# Editing a helical minibinder against a Chloroflexota decarboxylase

The starting design is an 85-residue minibinder that rests its second and third helices against 2-oxo-4-hydroxy-4-carboxy-5-ureidoimidazoline decarboxylase from Chloroflexota. All structures and binding effects here, however plausible, are computed predictions rather than measurements.

Target: MDVDTLNALPSEQFLKAIGGPLEGETWLAERVARRRPFTDRDALIAAFEDAIHTASADEKIRLLESHPELAVKVDRELSAASQREQASAGLDRLTPAEYDEFKAQNQAYRARFGFPFVICARENTKHSILAAFRERLTHDRQAEIDGGAREVFKILRLRLLDLIS

Starting design: SRAEVRRVIQAGDKVTRRALRRLRRAKRRGGPLSEENRDLDAALAVLQRHLRRLKRKYRNNETRGVESLMTSIRILVEYARQVLQ

Here is the predicted structure of the unmutated complex.
Amino acid sequence: MDVDTLNALPSEQFLKAIGGPLEGETWLAERVARRRPFTDRDALIAAFEDAIHTASADEKIRLLESHPELAVKVDRELSAASQREQASAGLDRLTPAEYDEFKAQNQAYRARFGFPFVICARENTKHSILAAFRERLTHDRQAEIDGGAREVFKILRLRLLDLIS
Amino acid sequence: SRAEVRRVIQAGDKVTRRALRRLRRAKRRGGPLSEENRDLDAALAVLQRHLRRLKRKYRNNETRGVESLMTSIRILVEYARQVLQ
């Protein structure tokens, strides 16, 4: 799929075409659609970055809440993209001890901040993710809202590079 | 596969003929086009360009960029069918 096609679609069809990478965050896609036409893929991706960066704290938390937790047993539906991303970090092959550690870290993070831990799994390993949990638990809440939103953008950027030619 | 590419081309050509008939009729009536017809007209311009590119790649047995073109054409065809119903 290319940018010329995305520029030519009415807003409803644009939202449908781009919706997979966004985990259902329609408001983000609506803001980006209003900035059409885009000259190229990089311009489209930059518009998503700007929309996330300028989003309110509540909107950033909503983006975080739309993302599945890492290393959760399949009692939730994961998108195919999320499954591939977590597999790329080795999260589909955890030992029972590693699984328990991820579960505890997810619970501690959510208890401390009130939203899920989000990190771009395609840029990480299971070991660097656990190190990131330990470091990020020391941050203040606003830093984690902004930092988590940056991780959402990293996930989105890689998905858009896969989707758009 | 080449069979799949041929099916996408055929679907695109069929929708293009239908859309052109509708737009030609609307233009003969005069006045400004409806928003729906303006949107269809813009989408059709992109569809026709992509169909020309896919047909050229098909004739030349090129594979680079074929999946992206087919994805774009399927999206535009789906949209145009929705409008034409």

The site is formed by the two ends of the target chain. From the binder's second helix, Asp39 meets target Pro10, Val46 lies against target Asp4 and Ala8, and Arg49 and His50 make polar contacts nearby. The third helix runs from Ser68, beside target Met1 and Ser165, to Glu78 and Tyr79, beside target Lys16, Pro10 and Gln13.

Each variant is made from the best design so far, called the incumbent, and compared with it. Edits always refer to binder residues.

## 1. Tyr79Leu

Binder Tyr79, on the third helix, rests against target Pro10 and Gln13. For Tyr79Leu, predicted binding to the target is far lower, and the starting design remains the incumbent.

The variant has no reliable docked arrangement. Aromatic rings stack well on proline, and leucine probably cannot reproduce the fit of tyrosine's flat face.

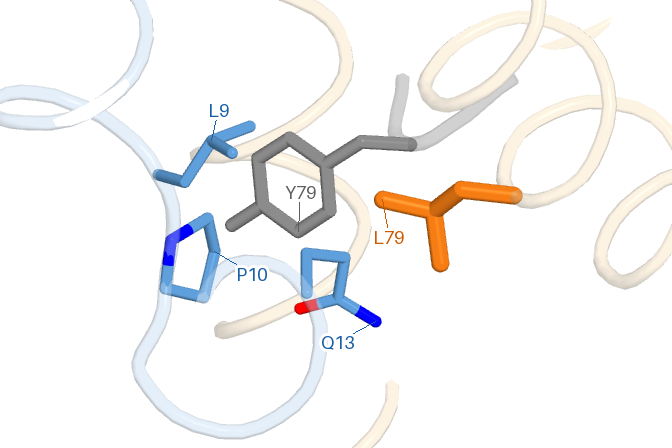
Tyr79Leu beside target Leu9, Pro10 and Gln13, with the old side chain gray, the new one orange and target residues blue. The close-ups each come from a single predicted structure, whose polar contacts are dashed; only those that persist from model to model count as bonds in the text.

## 2. Ser68Trp and Glu78Trp

Binder Ser68 hydrogen-bonds to target Ser165 and the Met1 backbone, while binder Glu78 forms a salt bridge with target Lys16. As long as both tryptophans are included, the binder is predicted to fall far short of the incumbent.

Binder Trp68 lies against target Asp2 and Ser165, and Trp78 against target Gln13 and Lys16. Bulky rings on mostly polar neighbors may be a poor exchange for the lost bonds, though either edit could be responsible.

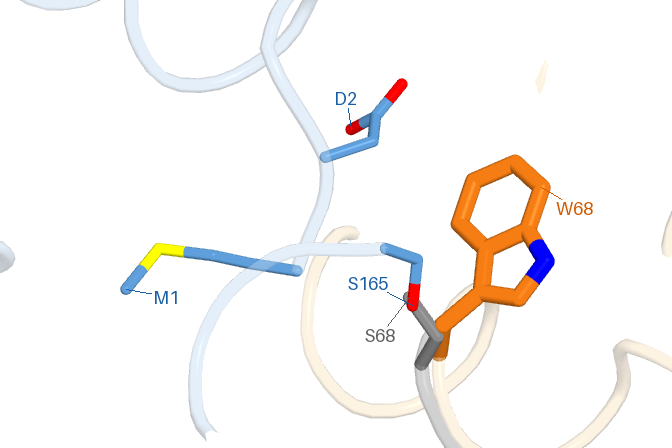
Ser68Trp with target Met1, Asp2 and Ser165.

## 3. Arg53Met, Ser68Ala and Tyr79Ala

Binder Arg53 only grazes target Asp2, Ser68 bonds to the target's chain ends, and Tyr79 covers target Pro10 and Gln13. Relative to the incumbent, these edits make a far poorer predicted binder.

No dependable binding geometry emerges. Losing the tyrosine ring could be enough, given variant 1, but the other edits are not tested separately.

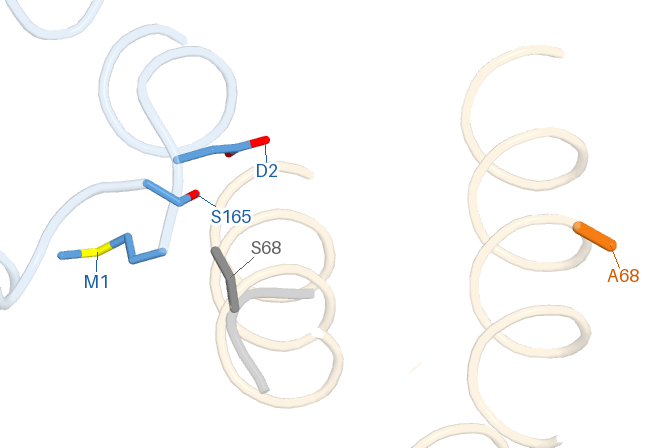
Ser68Ala, with the variant laid onto the earlier design's pose, near target Met1, Asp2 and Ser165.

## 4. Asp39Asn

Binder Asp39, on the second helix, sits against target Pro10. Under Asp39Asn, the modelled interface becomes stronger, and this variant becomes the incumbent.

Binder Asn39 touches the same proline. Proline offers no counter-charge, so a neutral amide may be cheaper than a carboxylate to shield from water here.

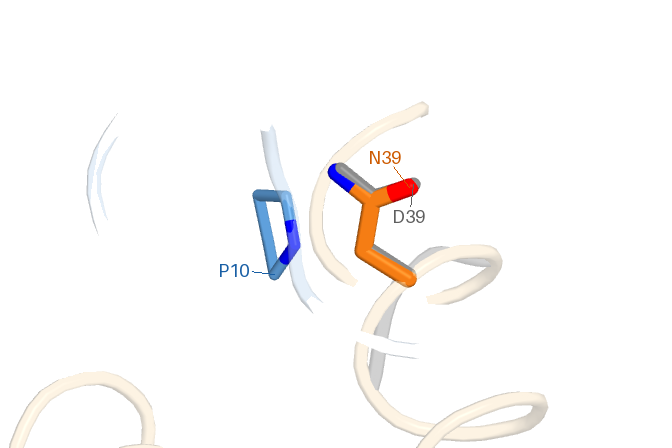
Asp39Asn next to target Pro10.

## 5. Arg49Val and Tyr79Trp

Binder Arg49 forms a salt bridge with target Asp4. In the new incumbent, Tyr79 reaches target Leu9 as well as Pro10 and Gln13. For this pair, computed binding is far lower.

The complex cannot be modelled with confidence. Valine cannot make the salt bridge, and tryptophan may be too large for tyrosine's place. Either could explain the loss.

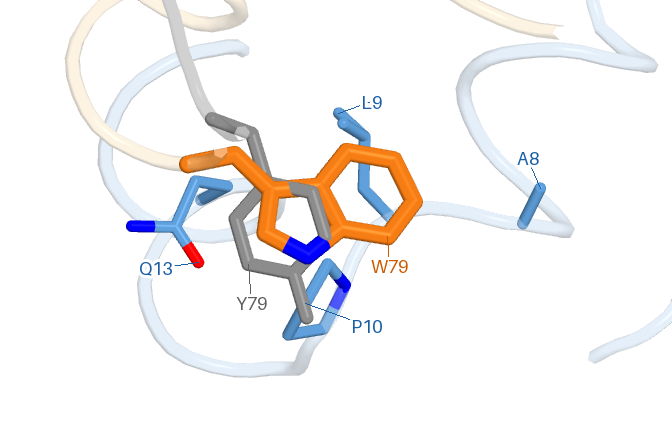
Tyr79Trp with target Ala8, Leu9, Pro10 and Gln13.

## 6. Ala42Leu and Leu76Tyr

Binder Ala42, on the second helix, brushes target Ala8, and Leu76, on the third, presses against target Thr5. With both edits included, the binder is expected to underperform the incumbent by a wide margin.

Its position on the target becomes uncertain. Both side chains grow, and a tyrosine might crowd target Thr5, but the pair does not reveal which edit matters.

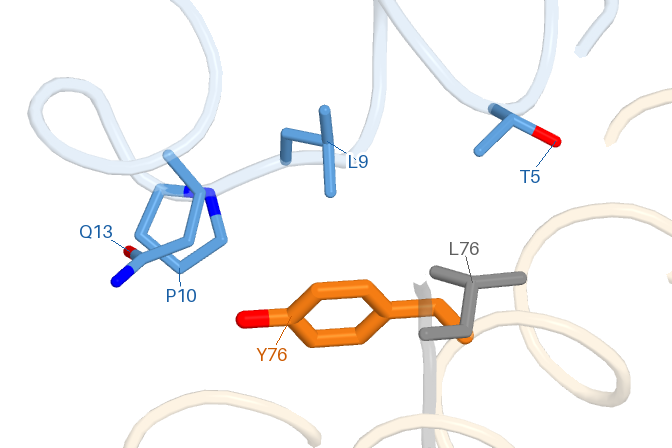
Leu76Tyr near target Thr5, Leu9, Pro10 and Gln13.

## 7. Ser72Arg and Tyr79Ile

Binder Ser72 nestles against target Thr5, hydrogen-bonding to it and to the target Asp2 backbone. Binder Tyr79 lies on target Leu9, Pro10 and Gln13. Relative to the incumbent, the edited design is a much poorer predicted binder.

No trustworthy placement is found. Arginine probably overfills the serine's snug position, while isoleucine, like leucine earlier, lacks a ring.

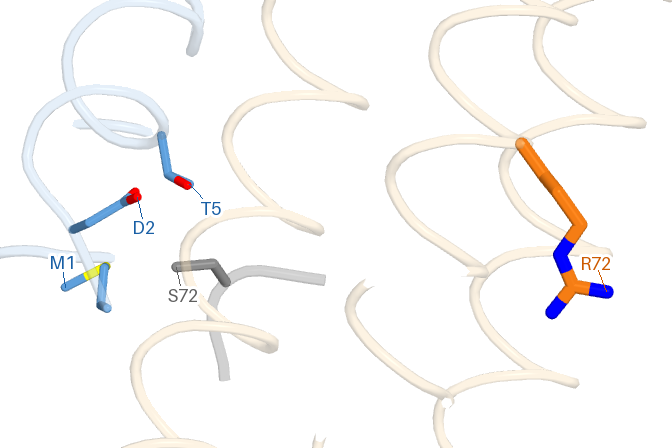
Ser72Arg, with the variant laid onto the earlier design's pose, near target Met1, Asp2 and Thr5.

## 8. Arg49His, His50Trp and Gln82Ser

Binder Arg49 pairs with target Asp4, His50 hydrogen-bonds to target Asp2 and Thr5, and Gln82 now hydrogen-bonds to target Gln13. Under these edits, the predicted interface becomes far weaker.

The docking is too uncertain to assign new contacts. Histidine is shorter than arginine and usually neutral, tryptophan is bulkier than histidine, and serine lacks glutamine's reach, so several polar contacts may fail together.

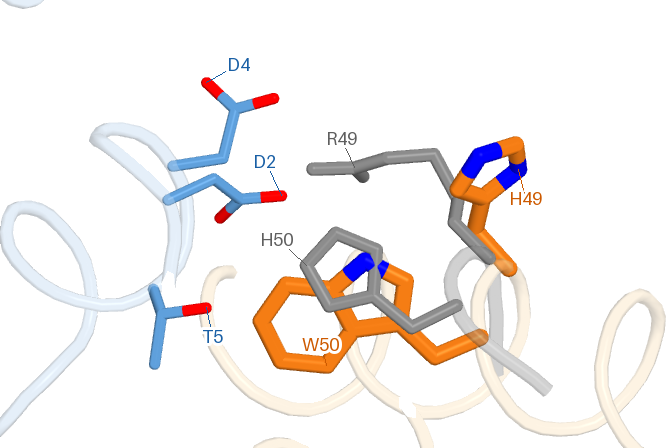
His50Trp and Arg49His with target Asp2, Asp4 and Thr5.

## 9. Leu20Gln

Binder Leu20 lies on the first helix and makes no consistent contact with the target. For Leu20Gln, predicted binding holds steady, and the incumbent is kept.

Binder Gln20 also stays clear of the target, which probably explains why the change in polarity matters so little.

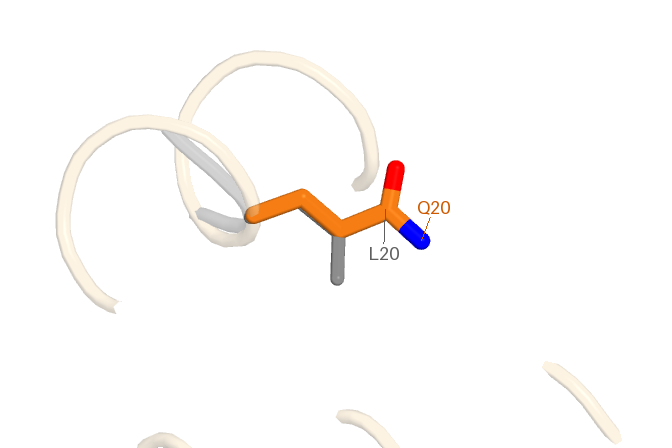
Leu20Gln, with no target residue close enough to be drawn.

## 10. Ala42Arg and Ala45Lys

On the binder's second helix, Ala42 skims target Ala8, and Ala45 has no lasting target contact. As long as both edits are included, the design is predicted to outbind the incumbent, which it replaces. Both join Asn39.

Binder Arg42 still only skims target Ala8, and Lys45 gains no stable partner, so contacts do not explain the gain. Added positive charge might suit the acidic start of the target chain, but neither edit can be credited alone.

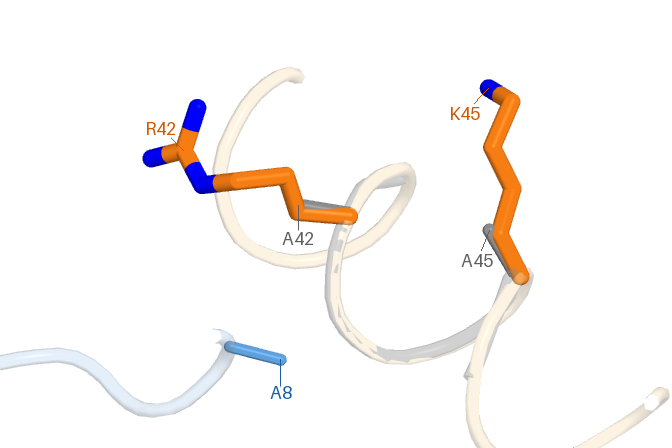
Ala42Arg and Ala45Lys near target Ala8.

## 11. Arg49Lys, Glu62Asp and Gln82Glu

Binder Arg49 bridges to target Asp4, Glu62 sits in a loop without regular target contact, and Gln82 hydrogen-bonds to target Gln13. Relative to the incumbent, these edits give a roughly equivalent predicted binder and are not carried forward.

Binder Lys49 keeps the salt bridge, and Asp62 stays out of contact. Binder Glu82 only brushes target Gln13 and Lys16, and Tyr79 loses target Leu9. This suggests that lysine can serve at position 49 and that the bond from position 82 is dispensable, although opposing effects could cancel.

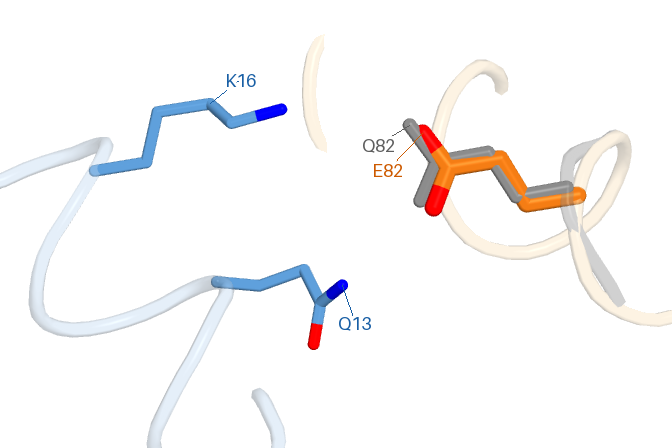
Gln82Glu with target Gln13 and Lys16.

## 12. Arg59Gln, Ser68Tyr and Thr71Met

Binder Arg59 has no persistent target contact, Ser68 hydrogen-bonds to target Ser165 and the Met1 backbone, and Thr71 touches target Met1. Under these edits, the computed interface becomes stronger, and all three pass into a new incumbent.

Binder Tyr68 lies along target Leu163, Ile164 and Ser165 and hydrogen-bonds to the target Asp162 backbone. Binder Met71 spans target Met1 and Leu163, Ser72 now also rests on target Met1, and Gln59 remains out of contact. The likely benefit is coverage of hydrophobic surface at the target's C-terminal end, which Trp68 did not achieve in variant 2. The credit belongs to the group.

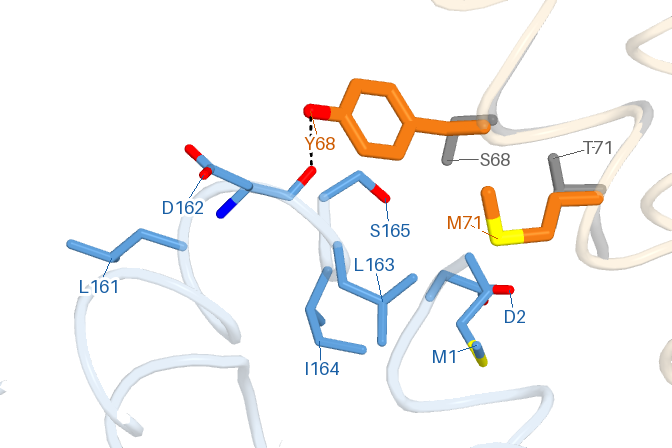
Ser68Tyr and Thr71Met with target Met1, Asp2 and Leu161 through Ser165.

## 13. Arg42Ala, Gln59Arg and Tyr68Ser

These edits restore starting residues. Binder Arg42 grazes target Ala8, Gln59 has no steady partner, and Tyr68 engages target Asp162 through Ser165. For the combined reversion, predicted binding is lower, and the incumbent stays.

Binder Ser68 recovers its bonds to target Met1 and Ser165 but does not cover Leu163 or Ile164. Binder Ser72 loses its packing against target Met1 and a hydrogen bond to target Asp2. Contacts at binder positions 42 and 59 are unchanged, making the lost tyrosine the likeliest cause, though it is not isolated.

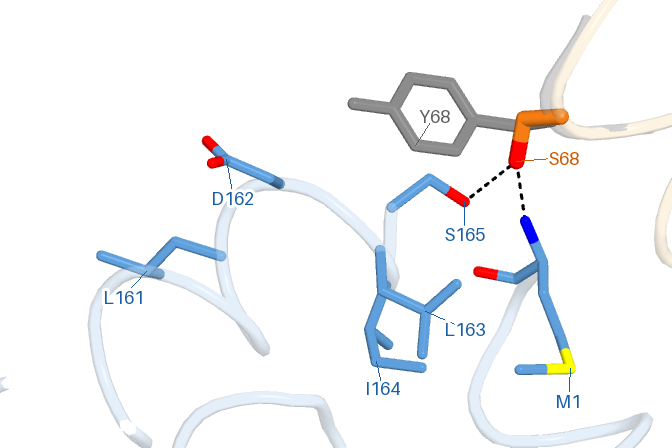
Tyr68Ser with target Met1 and Leu161 through Ser165.

## 14. Tyr68Arg

Binder Tyr68 bonds to the target Asp162 backbone and covers target Leu163, Ile164 and Ser165. With arginine in its place, the binder is expected to trail far behind the incumbent.

Binder Arg68 retains only the contact with target Ser165 and brings its positive charge close to target Arg41. Binder Ser72 slips off target Met1, while binder Arg42 settles against target Ala8. This single edit shows that position 68 matters in the model, probably through both lost packing and charge repulsion.

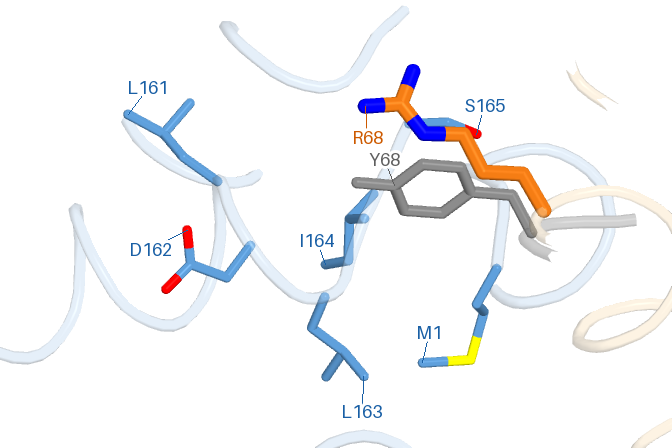
Tyr68Arg with target Met1 and Leu161 through Ser165.

## 15. Arg49Lys, Ser72Ala and Ile75Glu

Binder Arg49 pairs with target Asp4. Binder Ser72 touches target Met1 and Thr5 and hydrogen-bonds to Asp2 and Thr5, while binder Ile75 contacts target Met1 and Leu9. Relative to the incumbent, these edits make a poorer predicted binder, and they are dropped.

Binder Lys49 again holds the salt bridge. Binder Ala72 keeps the packing without the hydrogen bonds, and both Glu75 and Tyr79 lose target Leu9, although Tyr68 gains a backbone bond with target Met1. Since Lys49 appeared tolerable in variant 11, the missing hydroxyl and the new charge among hydrophobic residues are the likelier causes.

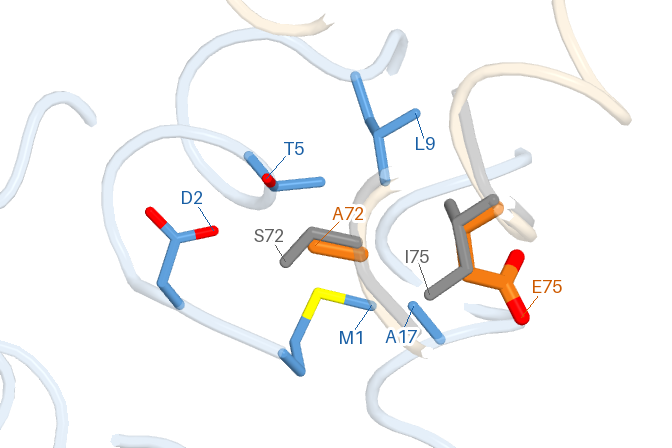
Ser72Ala and Ile75Glu with target Met1, Asp2, Thr5, Leu9 and Ala17.

## 16. His50Arg

Binder His50 hydrogen-bonds to target Asp2 and Thr5. Under His50Arg, the modelled interface becomes weaker, and the incumbent stands.

Binder Arg50 leans on target Asp2 and forms salt bridges with Asp2 and Asp4. However, the bond to target Thr5 disappears, and binder Arg49 loses its bridge to target Asp4. The arginines appear to compete, so new salt bridges need not bring a net gain.

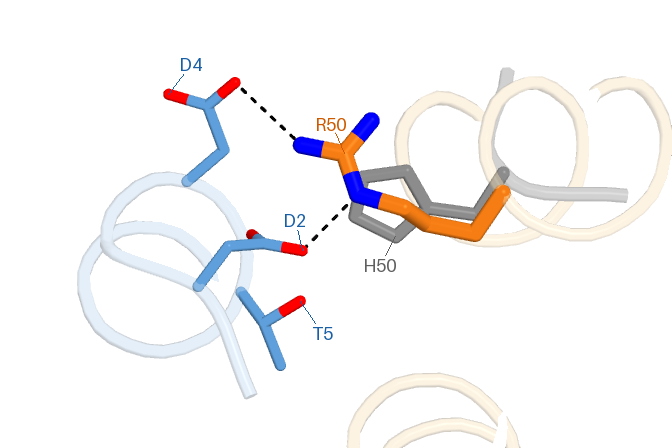
His50Arg with target Asp2, Asp4 and Thr5.

## The final design

The best design overall is variant 12, carrying Asp39Asn, Ala42Arg, Ala45Lys, Arg59Gln, Ser68Tyr and Thr71Met. It is predicted to bind far better than the starting design, and its interface is modelled with confidence.

Final design: SRAEVRRVIQAGDKVTRRALRRLRRAKRRGGPLSEENRNLDRALKVLQRHLRRLKRKYQNNETRGVEYLMMSIRILVEYARQVLQ

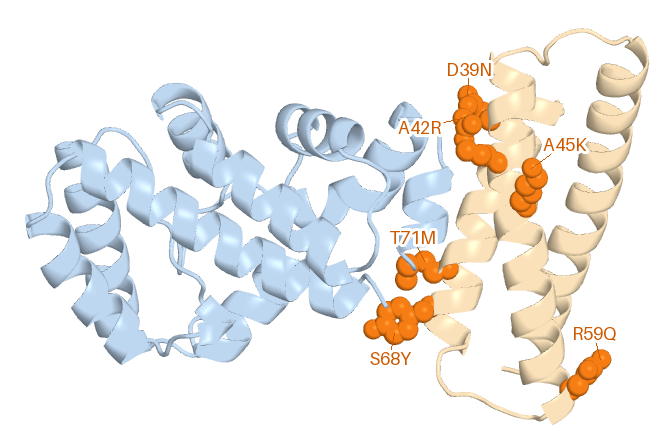
The final complex, with the target pale blue, the binder pale orange and side chains that differ from the start shown as orange spheres.

## What this target wants from a binder

The predictions favor a third helix that covers both ends of the target chain. That means tyrosine at binder position 68 along target Asp162 to Ser165, and tyrosine at 79 over target Leu9, Pro10 and Gln13. Between them, with evidence only from combined edits, they favor a small hydrogen-bonding serine at 72 and hydrophobic Met71, Ile75 and Leu76 against target Met1, Thr5, Leu9 and Leu163.

On the second helix, they favor neutral asparagine at 39 beside target Pro10, arginine or lysine at 49 for target Asp4, and histidine at 50 for target Asp2 and Thr5. Binder Val46 contacts target Asp4 and Ala8 but is never varied. Binder Arg42 and Lys45 help as a pair, for reasons the contacts leave open.

The predictions argue against replacing binder Tyr79, putting a positive charge at 68 near target Arg41, or adding a competing arginine at 50. More tentatively, they disfavor bulky residues at 72 and 76 and a charge at 75.